User: The target is a putative phage cell wall peptidase of the NlpC/P60 family, from Pseudomonadota.

Target sequence: MKTADIVAAARELIDTPFRHQGRAPGVGVDCAGVFVLVCRAFGLPVEDEPAYGRNPYKGLLVQCIDRQPFLARVPKDDAREGDVLLMKFEGAPQHIAIHAGETMIHSYEHAGSVVEHRISSMWRARIVHVYRFEGTL

Starting nanobody: EVQLVESGGGLVQPGGSLRLSCVGSGRFSALKLTGWYRQAPGQEPEFLARITSSGSASYADSVKGRFTISRDLAKSTVYLQMDYLKPEDTAVYYCNARYAFLGSQAWGQGTQVTVSS

Predicted structure:
Amino acid sequence: MKTADIVAAARELIDTPFRHQGRAPGVGVDCAGVFVLVCRAFGLPVEDEPAYGRNPYKGLLVQCIDRQPFLARVPKDDAREGDVLLMKFEGAPQHIAIHAGETMIHSYEHAGSVVEHRISSMWRARIVHVYRFEGTL
Amino acid sequence: EVQLVESGGGLVQPGGSLRLSCVGSGRFSALKLTGWYRQAPGQEPEFLARITSSGSASYADSVKGRFTISRDLAKSTVYLQMDYLKPEDTAVYYCNARYAFLGSQAWGQGTQVTVSS
């Protein structure tokens, strides 16, 4: 699996409406839904935790991502195309994006849909952890 | 929608080899994913191998080192080379494809592989 394939799969979700706990391309996805659907496209044994947002201070999203056997944490300064960005909102790590080089792809509630935009310094400051798919170039 | 036709199945002795072919009609070069699954009677379908439009191949642990997926865009064909076949490899083998990574899957009709002495 190449990093470009991960990004291409994530880009297929662009304009899918935001929907809490959504896992349906074109119909509705939340932030973790982007990650889960990309994993499923490549046959990765992803464990899904759709209720991660109900109690963000319990760290359910971090625990879910840390348990994935096909991901490894990498230093935040090494983030690159294809990486999974775990981000904080309101002091808790409750958001996920896919790194696409100069941009990121995510289902962003305030945007109402899956969008791709530049990773500004404000967005970089939200990054808590970076995860890399094993076996990517 | 792509239409897929498998061929190359048959009876083979343990330790033998077979090469399966899957010919696709339609815009074969536009497929994002193509792959192979198998199903033995009374069992769930099993993923075997997948190749992406970028040429990246992946395999199930049960067949790594014995099976090789490849494609020939000029012939609109995906191959599964199966070496060191075992009786446990006996199944109907299905070709599978998608035009989008996150899209609906198309399936062939299947080809029988029987590994028996």

Both the complexes and the binding outcomes drawn from them are computed predictions, not measurements.

The first step is K32->S in the binder's CDR1. What happens?

Advisor: K32 only grazes target E12. Serine is predicted to diminish binding sharply, leaving no reliable pose. Lysine's positive charge may complement the glutamate, though so faint a contact hardly explains the loss.

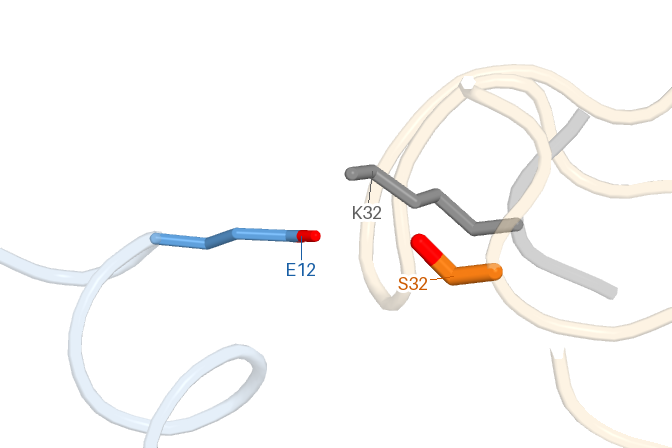
K32->S beside target E12, with the old side chain gray, the new one orange and target residues blue. Here and below, any dashes link polar atoms that lie close in one sampled model; a bond that most other predictions lack is treated as absent in the text.

User: What about R50->I in CDR2?

Advisor: R50 hydrogen-bonds to the backbone of target F42. The edit is predicted to boost binding and becomes the current lead. I50 rests against F42, and binder framework residue F47 gains contact with target G43. Compact nonpolar packing seems to suit this patch better than a long, charged side chain.

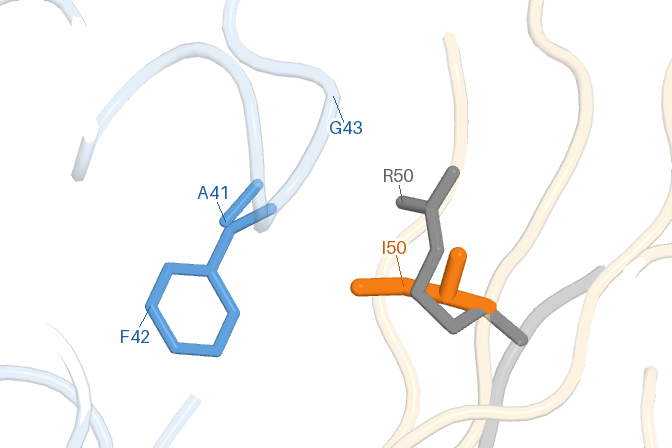
R50->I with target A41, F42 and G43.

User: How does L33->F/S58->V fare on that lead?

Advisor: L33 lies against target F42, while S58 skims target M1 and F42. Predicted binding diminishes greatly. F33 reaches target A41 as well as F42, and V58 stays peripheral. The ring might crowd the interface, but either edit could be responsible.

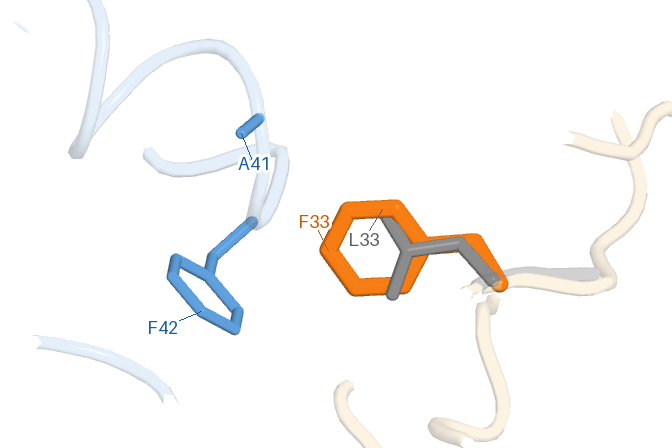
L33->F with target A41 and F42.

User: And G103->F in CDR3?

Advisor: G103 brushes target E12. Phenylalanine is predicted to diminish binding severely, with no dependable placement of the binder. The loop may need glycine's small size or backbone freedom.

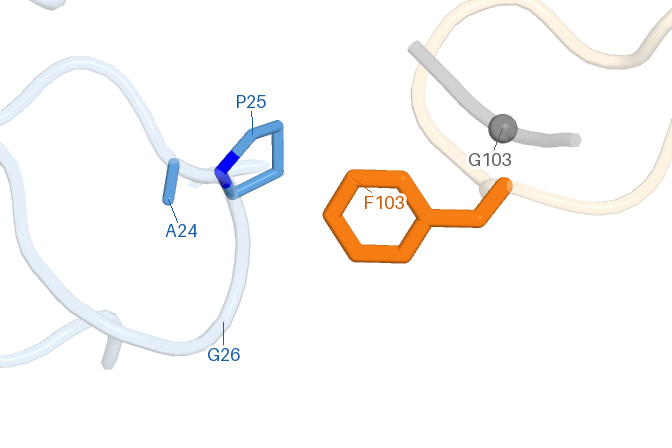
G103->F overlaid on the earlier pose, with target A24, P25 and G26.

User: What does F101->R do?

Advisor: F101 nestles among target D5, A8, A9, E12 and F42, and its backbone hydrogen-bonds to E12. Modelled binding diminishes steeply, and no clear pose emerges. Despite the acidic neighbours, arginine probably cannot replace a ring covering the alanines and F42.

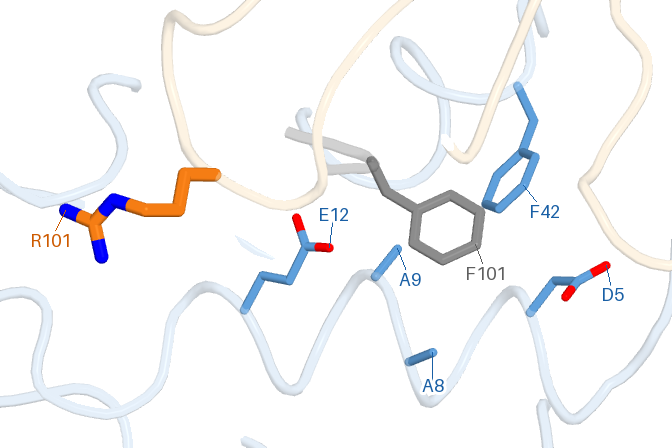
F101->R on the earlier pose, with target D5, A8, A9, E12 and F42.

User: Next is L33->N/G103->A.

Advisor: L33 contacts target F42, and G103 just reaches target E12. Together the edits are predicted to diminish binding greatly, leaving the pose uncertain. A polar group beside F42 or a less flexible CDR3 could be the cause.

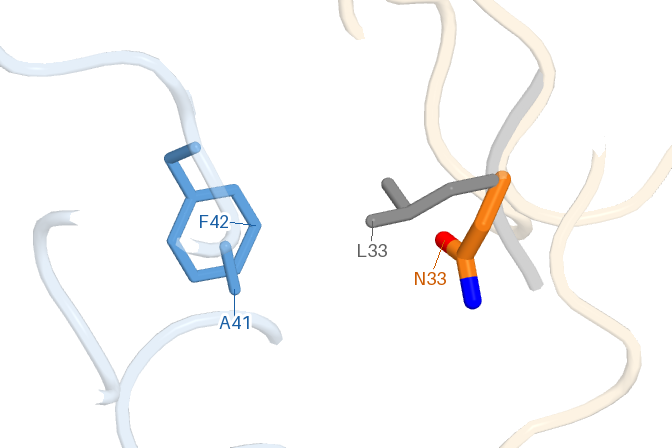
L33->N on the earlier pose, with target A41 and F42.

User: What follows from R98->F?

Advisor: R98, in CDR3, hydrogen-bonds to the backbone of target A41. Expected binding diminishes sharply, without a trustworthy pose. Phenylalanine's side chain cannot donate that bond, which may help anchor the loop.

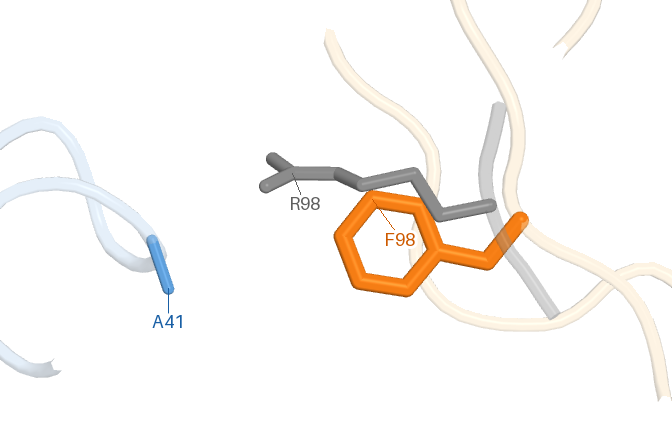
R98->F on the earlier pose, with target A41.

User: And I50->L/L102->K?

Advisor: I50 touches target F42. L102, in CDR3, sits against target L13 and L37 and bonds to target E12 through its backbone. The pair is predicted to diminish binding heavily, and the binder finds no convincing position. Placing a charge among leucines is a plausible cost, although neither edit is isolated.

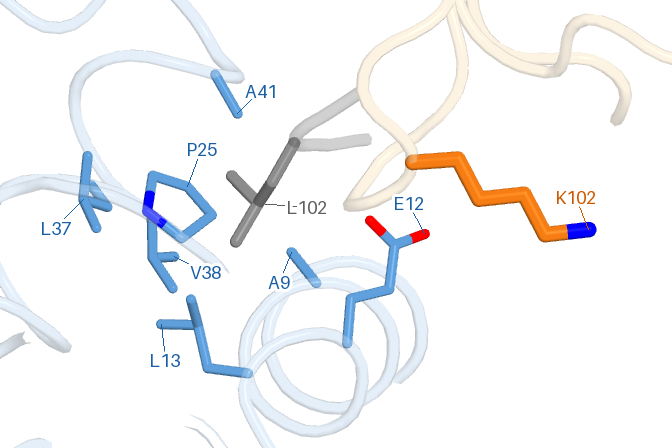
L102->K on the earlier pose, with target residues including E12, L13 and L37.

User: How about S54->E/A100->L?

Advisor: S54, in CDR2, contacts target K2 and hydrogen-bonds to target D5. A100, in CDR3, grazes target E12. This step is predicted to diminish binding greatly and yields no reliable complex. Glutamate might repel D5, but the pair cannot establish that.

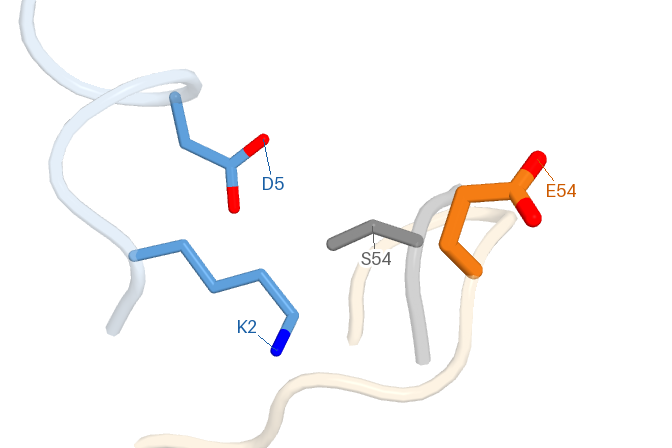
S54->E on the earlier pose, with target K2 and D5.

User: What does A100->L do alone?

Advisor: Replacing that alanine at the edge of target E12 is predicted to diminish binding greatly too, again without a settled pose. Leucine may sit poorly beside the charged glutamate. Since this edit suffices for a large loss, the effect of S54->E remains unknown.

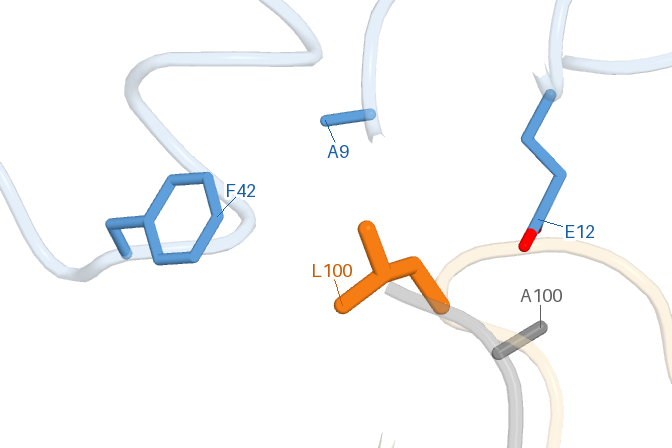
A100->L with target A9, E12 and F42.

User: And A100->R?

Advisor: From the same faint contact with target E12, predicted binding stays about level, so the current lead keeps alanine. R100 lies against E12. The position evidently has room for a long side chain, perhaps provided it is flexible and complements the charge.

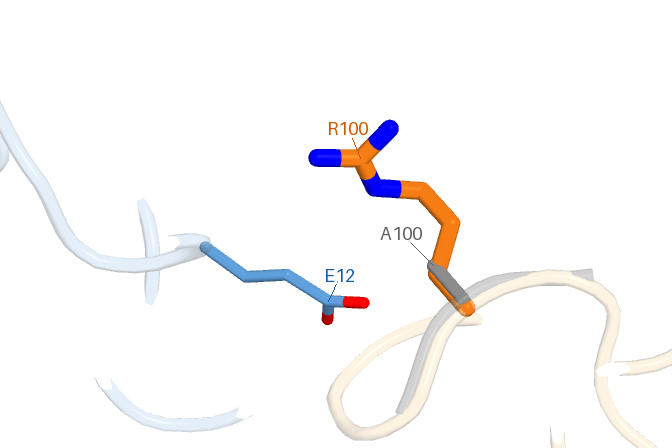
A100->R with target E12.

User: What happens with I50->P/F101->M?

Advisor: I50 meets target F42, while F101 covers target D5, A8, A9, E12 and F42. Binding is predicted to diminish sharply. P50 makes no lasting contact, and M101 loses D5 but keeps the rest, including the backbone bond to E12. Lost packing at either position, or proline distorting the binder's strand, could explain it.

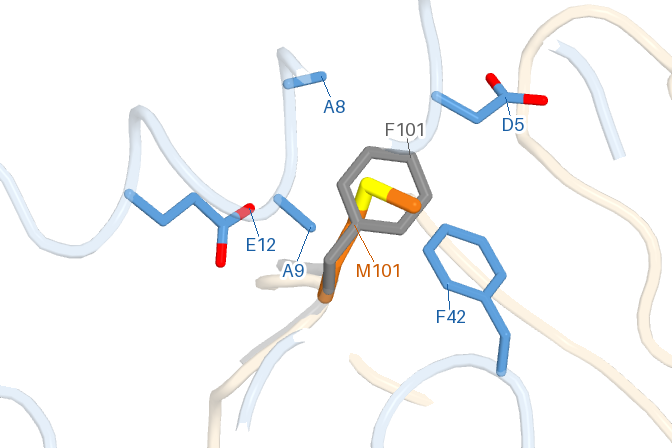
F101->M with target D5, A8, A9, E12 and F42.

User: How does L33->A fare?

Advisor: L33, in CDR1, leans on target F42. Alanine is predicted to boost binding and joins I50 in the current lead. A33 has no persistent target contact, so new contacts do not explain the gain. Trimming this side chain may let its neighbours settle around F42.

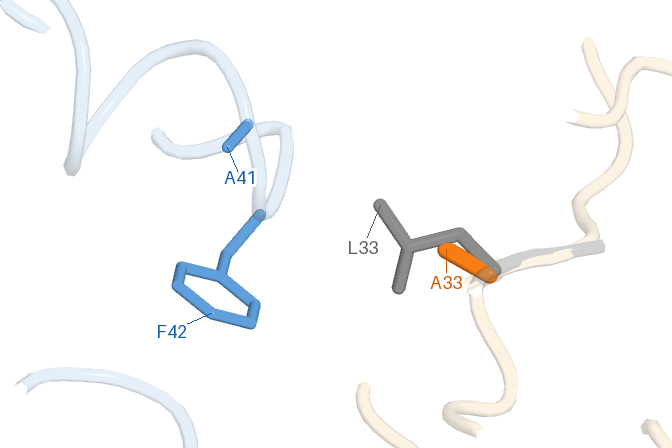
L33->A with target A41 and F42.

User: What about T52->I in CDR2?

Advisor: T52 hydrogen-bonds to target D5 and touches both D5 and target F42. The edit is predicted to diminish binding severely. I52 keeps the packing but loses the bond, and binder S54 and S56 lose, respectively, a backbone bond and packing with target K2. The threonine hydroxyl probably helps align the whole loop.

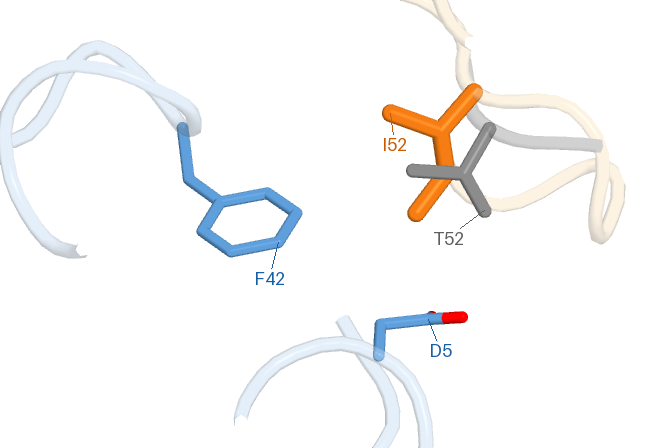
T52->I with target D5 and F42.

User: And A30->R/F101->R?

Advisor: A30, in CDR1, has no regular target contact, whereas F101 covers the patch around target A8, A9 and F42. Computed binding diminishes greatly, with no dependable pose. F101->R alone does the same in an earlier lead, making it the likely cause.

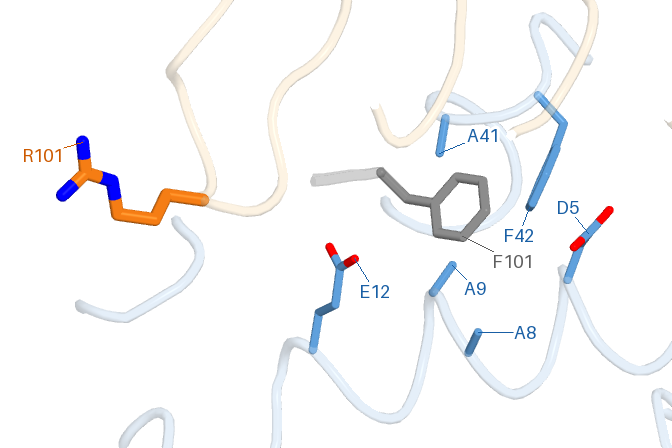
F101->R on the earlier pose, with target D5, A8, A9, E12, A41 and F42.

User: What comes of G55->D/S56->G in CDR2?

Advisor: G55 makes no stable contact. S56 hydrogen-bonds to the backbones of target M1 and K2 and rests against K2. The pair is predicted to boost binding, and both edits enter the current lead. D55 grazes K2, and G56 skims target M1, K2 and D5. Binder S54 stops packing against K2, but binder A57 gains a backbone-to-backbone bond with M1. Glycine may permit that pairing while aspartate complements the lysine, though neither earns separate credit.

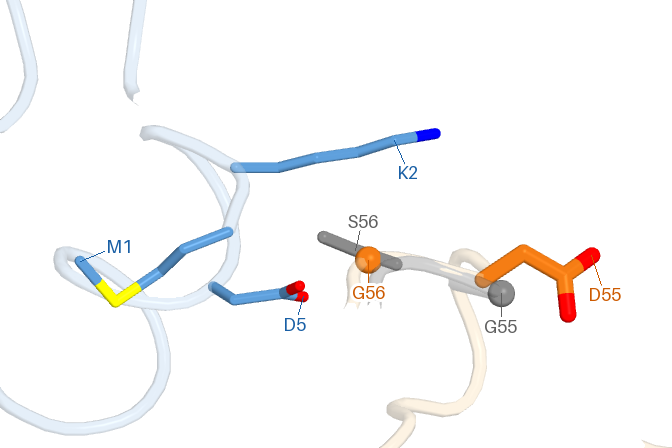
G55->D/S56->G with target M1, K2 and D5.

User: What if I50->R now restores the starting residue?

Advisor: I50 sits against target F42. The reversal is predicted to diminish binding greatly. R50 packs against F42 and bonds to its backbone, and binder S58 bonds to the backbone of target M1. However, binder F47 loses target G43, and binder A57 loses its bond to M1. Arginine seems to gain contacts at its neighbours' expense.

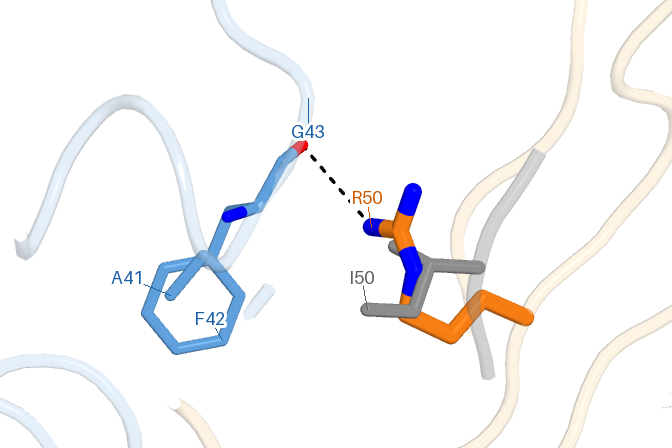
I50->R with target A41, F42 and G43.

User: And S54->T?

Advisor: S54 hydrogen-bonds to target D5 and, through its backbone, to target K2. Predicted binding is essentially unchanged, so serine stays. T54 keeps both bonds and adds packing against D5, suggesting that the shared hydroxyl matters more than the extra methyl.

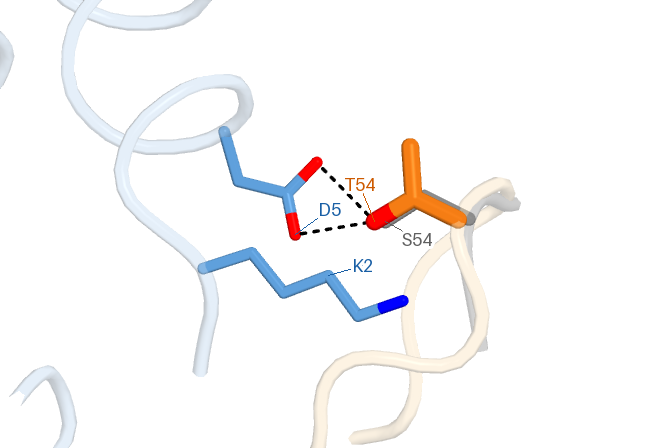
S54->T with target K2 and D5.

User: Which design is best overall, and what does this target want?

Advisor: The best carries L33->A/R50->I/G55->D/S56->G, which together are predicted to boost binding greatly over the start, with a confidently modelled interface.

Final nanobody: EVQLVESGGGLVQPGGSLRLSCVGSGRFSALKATGWYRQAPGQEPEFLAIITSSDGASYADSVKGRFTISRDLAKSTVYLQMDYLKPEDTAVYYCNARYAFLGSQAWGQGTQVTVSS

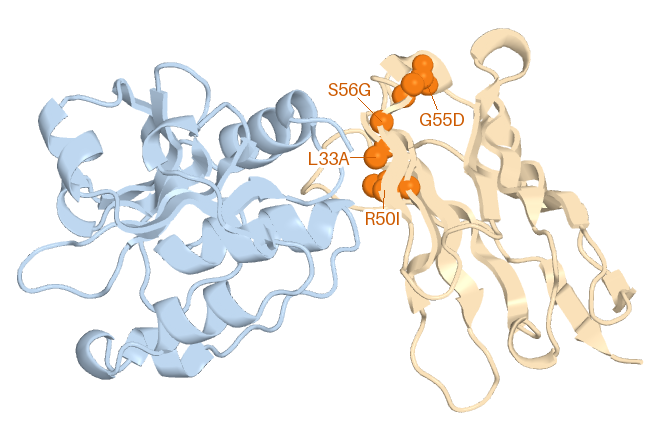
The whole final complex, with the target pale blue, the binder pale orange and side chains that differ from the start as orange spheres.

The predictions favor nonpolar packing framed by hydrogen bonds. In CDR3, that means aromatic F101 over target A8, A9 and F42, and aliphatic L102 against target L13 and L37. Both bond to target E12 through their backbones, while binder R98 donates a bond to the backbone of target A41. Around target F42 and G43, they favor binder I50 alongside F47, with a small alanine at 33. Binder S58 bonds to the F42 backbone in this arrangement.

Elsewhere in CDR2, they favor hydroxyls at 52 and 54 for target D5, and the D55/G56 pair, with the binder backbone meeting target M1 and K2. Binder K32 and G103 appear worth keeping despite their faint contacts. The predictions argue against arginine at binder positions 50 or 101, isoleucine at 52, leucine at 100, and phenylalanine at 98 or 103.